# Mutating a nanobody against an IRF tryptophan pentad repeat protein

A valine in a surface loop sits at the heart of this site, where the starting nanobody meets it with a tryptophan, a phenylalanine and a hydrogen bond to its backbone. It belongs to the target, a vertebrate IRF tryptophan pentad repeat domain-containing protein.

Target sequence: MPVSRMRMRPWLEKMIDSNAITGLNWVDKDKTMFSIPWKHAARHGWEMEKDACLFKKWAIHTGKYVEGQTSDPKTWKANFRCAMNSLPDIEEVKDKSINKGHQAMRVFRMLPATPKSRGEKTDRK

Starting nanobody: QVQLQESGGGLVQPGSSLRLSCAASGFTFSDYWMHWVRQAPGKGPEWVSSIHQVGLFTNYATSVKGRFSISRDNPSKTLYLQMNSLRPEDSAVYYCARGLNFGLSYDPSSLPYRGQGTQVTVSS

Structure prediction before any mutation:
Amino acid sequence: MPVSRMRMRPWLEKMIDSNAITGLNWVDKDKTMFSIPWKHAARHGWEMEKDACLFKKWAIHTGKYVEGQTSDPKTWKANFRCAMNSLPDIEEVKDKSINKGHQAMRVFRMLPATPKSRGEKTDRK
Amino acid sequence: QVQLQESGGGLVQPGSSLRLSCAASGFTFSDYWMHWVRQAPGKGPEWVSSIHQVGLFTNYATSVKGRFSISRDNPSKTLYLQMNSLRPEDSAVYYCARGLNFGLSYDPSSLPYRGQGTQVTVSS
């Protein structure tokens, strides 16, 4: 059988709950919204280990990057963005996102999870 | 290394206002949620308020919501607590805190004291 990977939503919840990634945090006590750092790589003060950390971890988790390969933070971020955009139960809160500057970050709302996003089967057993 | 210095406390009458300040050094201030915790004589620590890294979100304990306002100035590495409509039950030593992790925390055990705190006493 192929190796079962955690689906993006439960994986992301684990990453946010850890509080170990700078700028990736729940922003409310009910865990309904979170922030992600989103600084552009060309921006002054951008640091790979800080600003690309989340996207790199996603690339490793999905098998698209192995430690020791050439770093590609632009591709890591693009693949992360595409995966996020495909989720039906996470949506951006654009009026609370900071789109420019050295403090650029995006804010997202966690809607009630669907069975697919939780990694649950929807078939009857 | 991590240093936090609280100031702005005092003895005031009920209904008064005070503004607390916290000067931070020894870490990248803008990377962390910052917090206020208070401790009254004979009581355990009580989480009061927290503020997001760039000030976009604030959280308050029910006992202070609507009366207290947390803010920060990242260029000056300073955290503030504006306290309005003070009550005798607000009397405590107030500490600012950086959590053990980067994010929001409301558990005082993860918000260790770093400074001496500042005493607020509300008495008629």
């Amino acid at each position: 059988m192929p190796v079962s990977r955690m689906r993006m939503r439960p994986w992301l919840e684990k990453m946010i709950d850890s509080n170990a990634i700078t700028g990736l945090n729940w922003v409310d006590k009910d865990k309904t919204m979170f922030s992600i750092p989103w600084k552009h790589a060309a921006r002054h003060g951008w640091e790979m280990e800080k600003d690309a950390c989340l996207f790199k971890k996603w690339a490793i988790h999905t098998g698209k990057y192995v430690e020791g390969q050439t770093s590609d933070p632009k591709t890591w971020k693009a693949n992360f963005r595409c995966a996020m955009n495909s989720l039906p139960d996470i949506e951006e809160v654009k009026d609370k996102s900071i789109n420019k500057g050295h403090q650029a970050m995006r804010v997202f709302r966690m809607l009630p999870a669907t069975p697919k996003s939780r990694g649950e089967k929807t078939d009857r057993k | 290394q991590v240093q936090l210095q609280e100031s702005g406390g005092g003895l005031v009458q009920p209904g008064s206002s005070l503004r607390l300040s916290c000067a931070a050094s020894g870490f990248t201030f803008s990377d962390y949620w910052m917090h206020w915790v208070r401790q009254a004589p004979g009581k355990g620590p009580e989480w009061v308020s927290s503020i997001h890294q760039v000030g976009l979100f604030t959280n308050y304990a029910t006992s202070v919501k609507g009366r207290f306002s947390i803010s920060r100035d990242n260029p000056s590495k300073t955290l503030y607590l504006q306290m309005n409509s003070l009550r005798p039950e607000d009397s405590a030593v107030y500490y600012c805190a950086r959590g053990l992790n980067f994010g929001l925390s409301y558990d005082p055990s993860s918000l260790p004291y770093r400074g001496q705190g500042t005493q607020v006493t509300v008495s008629s």

All structures and binding changes here are computed predictions, unconfirmed by measurement. Numbering runs sequentially along each chain, not by an antibody scheme. Each variant is compared with the working design, the best nanobody so far.

## H52→R

Binder H52, in CDR2, rests against target M105. Which way does affinity move with H52→R?

Prediction: Sharply downward. No reliable binding pose emerges, so the mutation is dropped. Arginine may be too long, or its charge too costly to bury here.

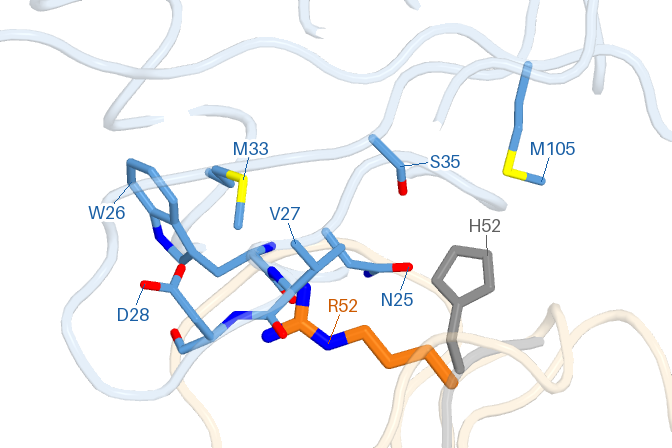
H52→R laid onto the earlier pose near target V27, S35 and M105, with the old side chain gray, the new one orange and target residues blue. Throughout, dashed lines are the polar contacts of just the one model drawn; the text follows the consensus of the predictions, so the two can differ.

## L56→I

Binder L56, in CDR2, touches target I98 and M105. How does L56→I affect recognition of the target?

Prediction: Recognition improves, and I56 joins the working design. It retains only the I98 contact, while binder H52 gains a hydrogen bond to target S35. Branching closer to the backbone may help CDR2 settle against the target.

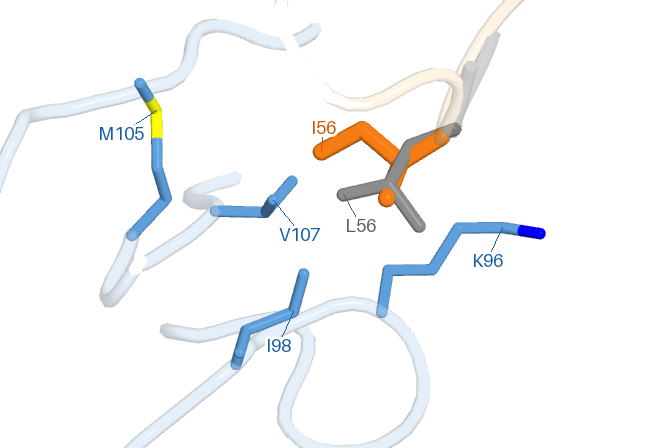
L56→I beside target I98 and M105.

## L104→P

Binder L104, in CDR3, only grazes target N19, W26, V27 and D28. Would L104→P make the nanobody bind any differently?

Prediction: Yes, more strongly, and P104 is carried forward. Proline lies against target N25. Binder W47 gains contact with target K29, and binder N59 hydrogen-bonds to the target V27 backbone, although binder H52 loses its packing against target S35 and binder Y106 its bond to the K29 backbone. Proline plausibly steadies the loop in a useful shape.

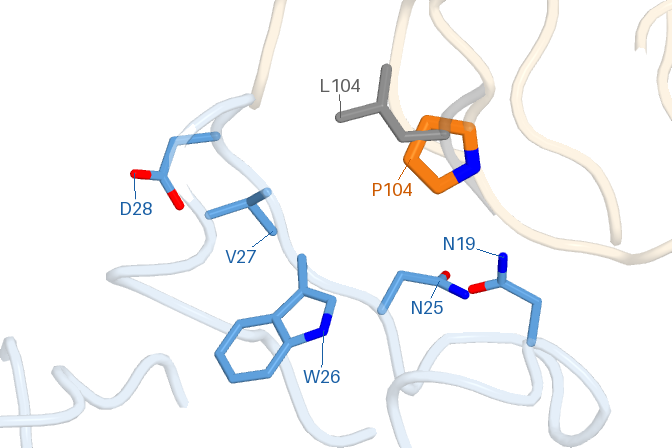
L104→P near target N19 and N25 through D28.

## H52→N

Binder H52 now hydrogen-bonds to target S35 and touches target M105. Where does affinity go with H52→N?

Prediction: Upward, so N52 is kept. Asparagine loses the S35 bond and merely brushes M105, so the contacts do not explain the gain. Together with the arginine result, this suggests that a compact side chain fits better.

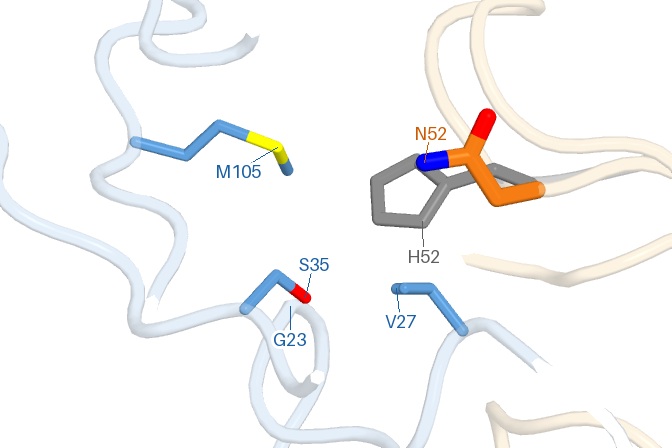
H52→N near target S35 and M105.

## N101→Y

Binder N101, in CDR3, sits against target N19. What does N101→Y do to recognition?

Prediction: Recognition suffers badly, and N101 stays. Tyrosine still touches N19, but the nanobody shifts. It gains contacts with target K50, K96 and Q103 while losing hydrogen bonds to target T22 and V27 and the contact between binder W47 and target K29. The bulky ring probably forces a poorer seating.

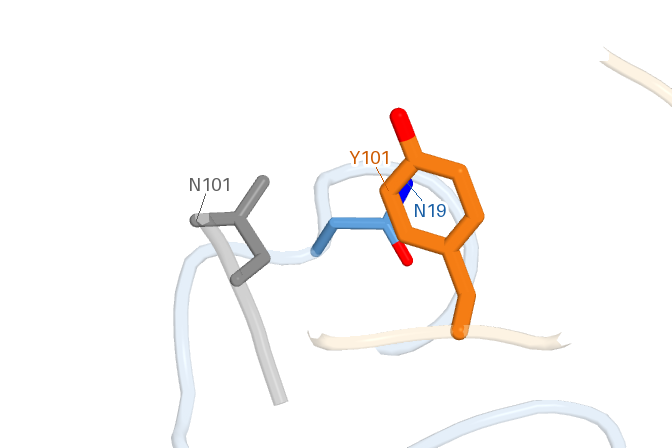
N101→Y beside target N19, with the old binder laid onto the new pose.

## P104→L

Binder P104 contacts target N25. Would restoring leucine with P104→L change binding?

Prediction: Yes, it becomes much weaker, so proline remains. Leucine finds no lasting partner. Hydrogen bonds to target T22 and V27 disappear, despite new contacts elsewhere, including one between binder I56 and target K96. This supports the idea that proline's constrained backbone helps organise the wider interface.

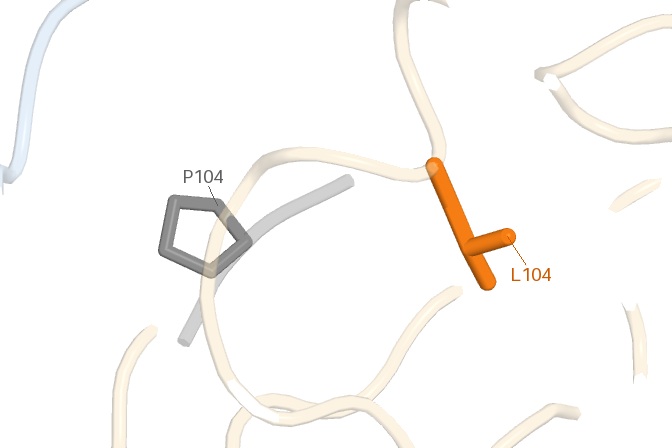
P104→L, with the old binder laid onto the new pose and no target residue close enough to draw.

## F102→Y

Binder F102, in CDR3, lies along target A20, I21 and T22 and shares a backbone-to-backbone hydrogen bond with target N19. In which direction does F102→Y move affinity?

Prediction: Nowhere much, and F102 is retained. Tyrosine makes the same contacts. Both residues offer a flat ring and the same backbone, and the added hydroxyl seems to contribute little.

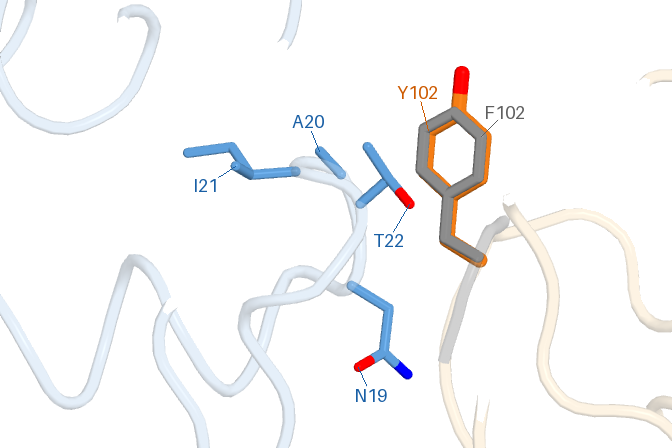
F102→Y alongside target N19, A20, I21 and T22.

## V54→A

Binder V54, in CDR2, meets target I98, Q103 and M105. How does recognition respond to V54→A?

Prediction: It looks essentially the same, so V54 stays. Alanine gives up I98 but still reaches Q103 and M105. The lost contact may be dispensable because binder I56 also covers I98.

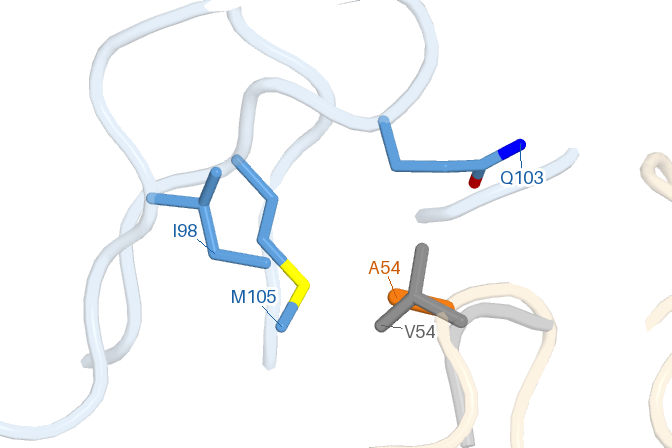
V54→A among target I98, Q103 and M105.

## G103→H

Binder G103, in CDR3, has only glancing contact with target N19 and N25. Would G103→H leave the nanobody binding differently?

Prediction: Yes, far more weakly, and glycine is kept. Histidine skims target D17 and N19. Binder N101 and F102 pick up contacts, but F102 loses its backbone bond to N19, and binder D31 lets go of target T22. The loop may depend on glycine's small size or unusual backbone freedom.

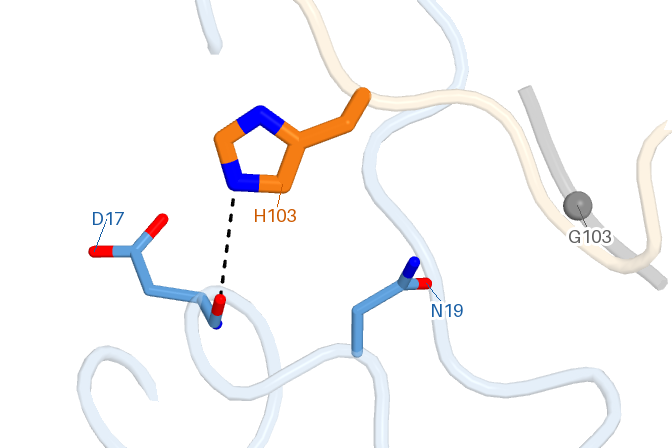
G103→H near target D17 and N19, with the old binder laid onto the new pose.

## N101→S

Binder N101 still leans on target N19 in the working design. Which way does affinity move with N101→S?

Prediction: It stays about level, and the working design is unchanged. Serine preserves the N19 contact. Set beside tyrosine, it suggests that modest size matters more here than asparagine's amide.

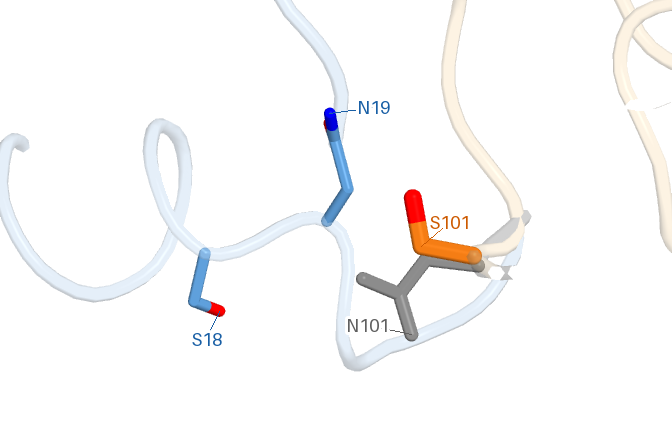
N101→S beside target S18 and N19.

## D31→Q

Binder D31, in CDR1, touches target T22, makes a backbone hydrogen bond with it, and forms a salt bridge with target K50. What is the effect of D31→Q on recognition?

Prediction: Recognition is essentially unaltered, and D31 remains. Glutamine keeps both T22 interactions but loses the salt bridge. That charge pair apparently adds little, as often happens where water competes for the charges.

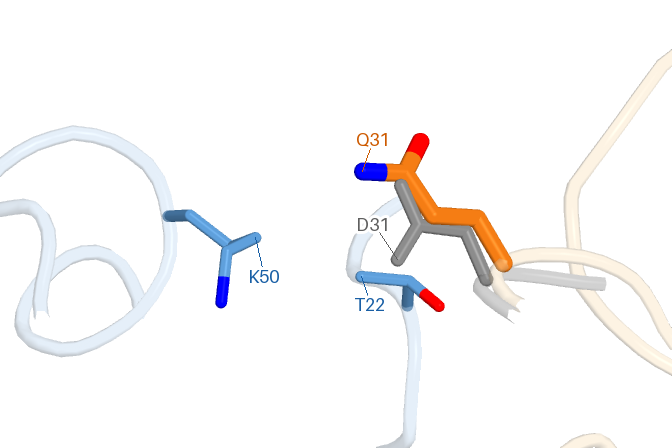
D31→Q near target T22 and K50.

## F57→V

Binder F57, in CDR2, nestles among target V27, K96 and V107. Would F57→V make any difference to binding?

Prediction: Yes, binding is far weaker, so F57 stays. The variant cannot be placed on the target with confidence. Valine is probably too short to span the patch formed by the target's valines and the lysine's hydrocarbon stem.

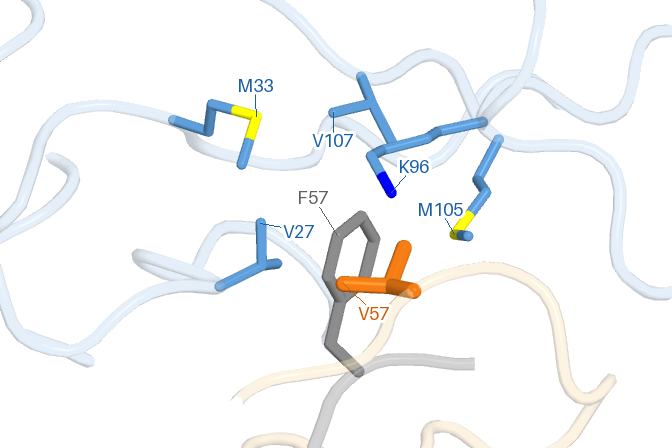
F57→V with target V27, K96 and V107.

## W33→R

Binder W33, in CDR1, covers target N25 and V27 and hydrogen-bonds to N25. Where does W33→R take affinity?

Prediction: Steeply downward, and W33 is retained. No dependable complex emerges from which to read contacts. Arginine can donate hydrogen bonds, but it presumably cannot replace the broad ring surface against V27.

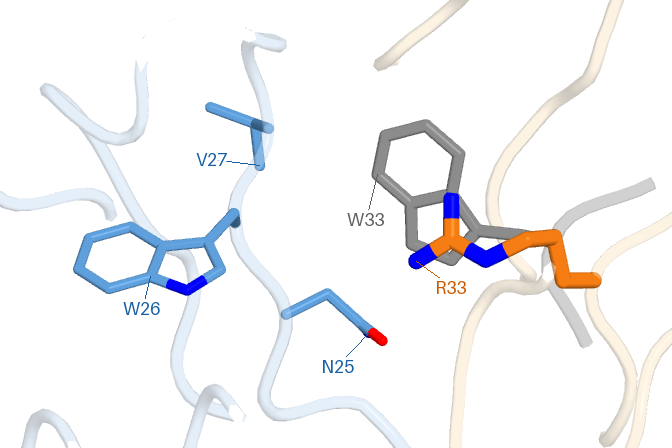
W33→R with target N25, W26 and V27.

## F57→Y

The ring of binder F57 spans target V27, K96 and V107. How does F57→Y affect recognition?

Prediction: Recognition looks much the same, and the working design keeps F57. Tyrosine holds those contacts and also reaches target M105. The shared ring likely does the work, with the hydroxyl simply tolerated.

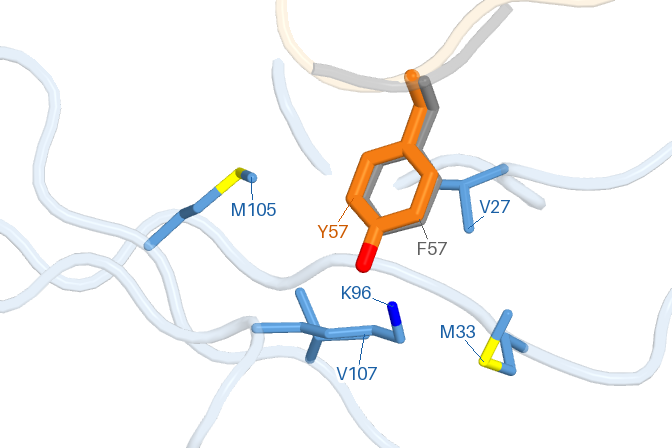
F57→Y among target V27, K96, M105 and V107.

## F57→L

Binder F57 again starts against target V27, K96 and V107. Would the nanobody bind differently with F57→L?

Prediction: Yes, much more weakly, so the mutation is set aside. Leucine touches target V27, M105 and V107 but misses K96, and binder W47 loses target K29. Taken with valine and tyrosine, this suggests that the patch needs an aromatic ring's reach and flatness as well as hydrophobicity.

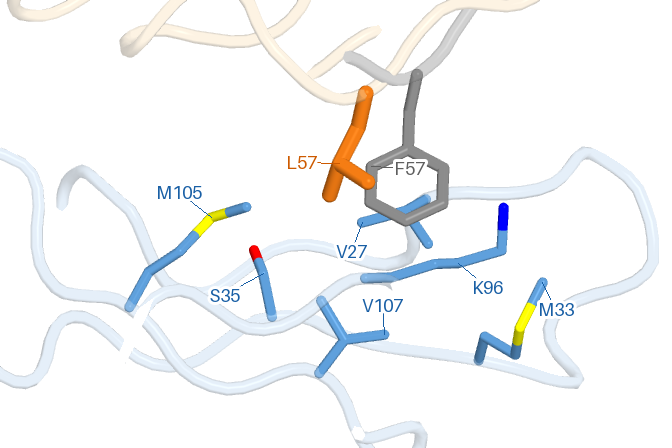
F57→L near target V27, K96, M105 and V107.

## H52→N + L56→I + L104→P

The best design carries these three mutations. It is predicted to bind far better than the starting nanobody, and its interface is modelled with confidence.

Final nanobody: QVQLQESGGGLVQPGSSLRLSCAASGFTFSDYWMHWVRQAPGKGPEWVSSINQVGIFTNYATSVKGRFSISRDNPSKTLYLQMNSLRPEDSAVYYCARGLNFGPSYDPSSLPYRGQGTQVTVSS

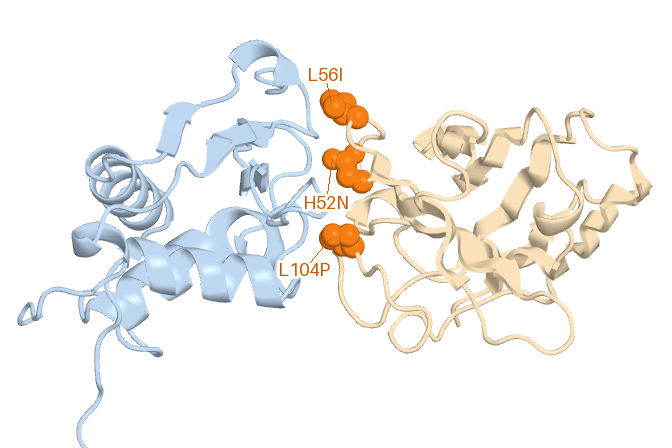
The final complex, with the target pale blue, the binder pale orange and the side chains from H52→N + L56→I + L104→P as orange spheres.

## What this target wants from a binder

The predictions favor aromatic rings around target V27: tryptophan at binder position 33, which also bonds to target N25, and phenylalanine or tyrosine at 57. Either of the latter rings suits binder position 102, along target N19 through T22. Binder Q53 and N59 add hydrogen bonds, and binder W47 and Y106 meet target K29, though none of these binder positions is varied here.

Around this core, the models prefer a binder with compact asparagine at 52, isoleucine at 56, a small polar residue at 101, glycine at 103 and proline at 104. Losing the charge at 31 or trimming 54 to alanine makes little predicted difference. The predictions argue against arginine at 33 or 52, aliphatic replacements at 57, bulky rings at 101 or 103, and a return to leucine at 104.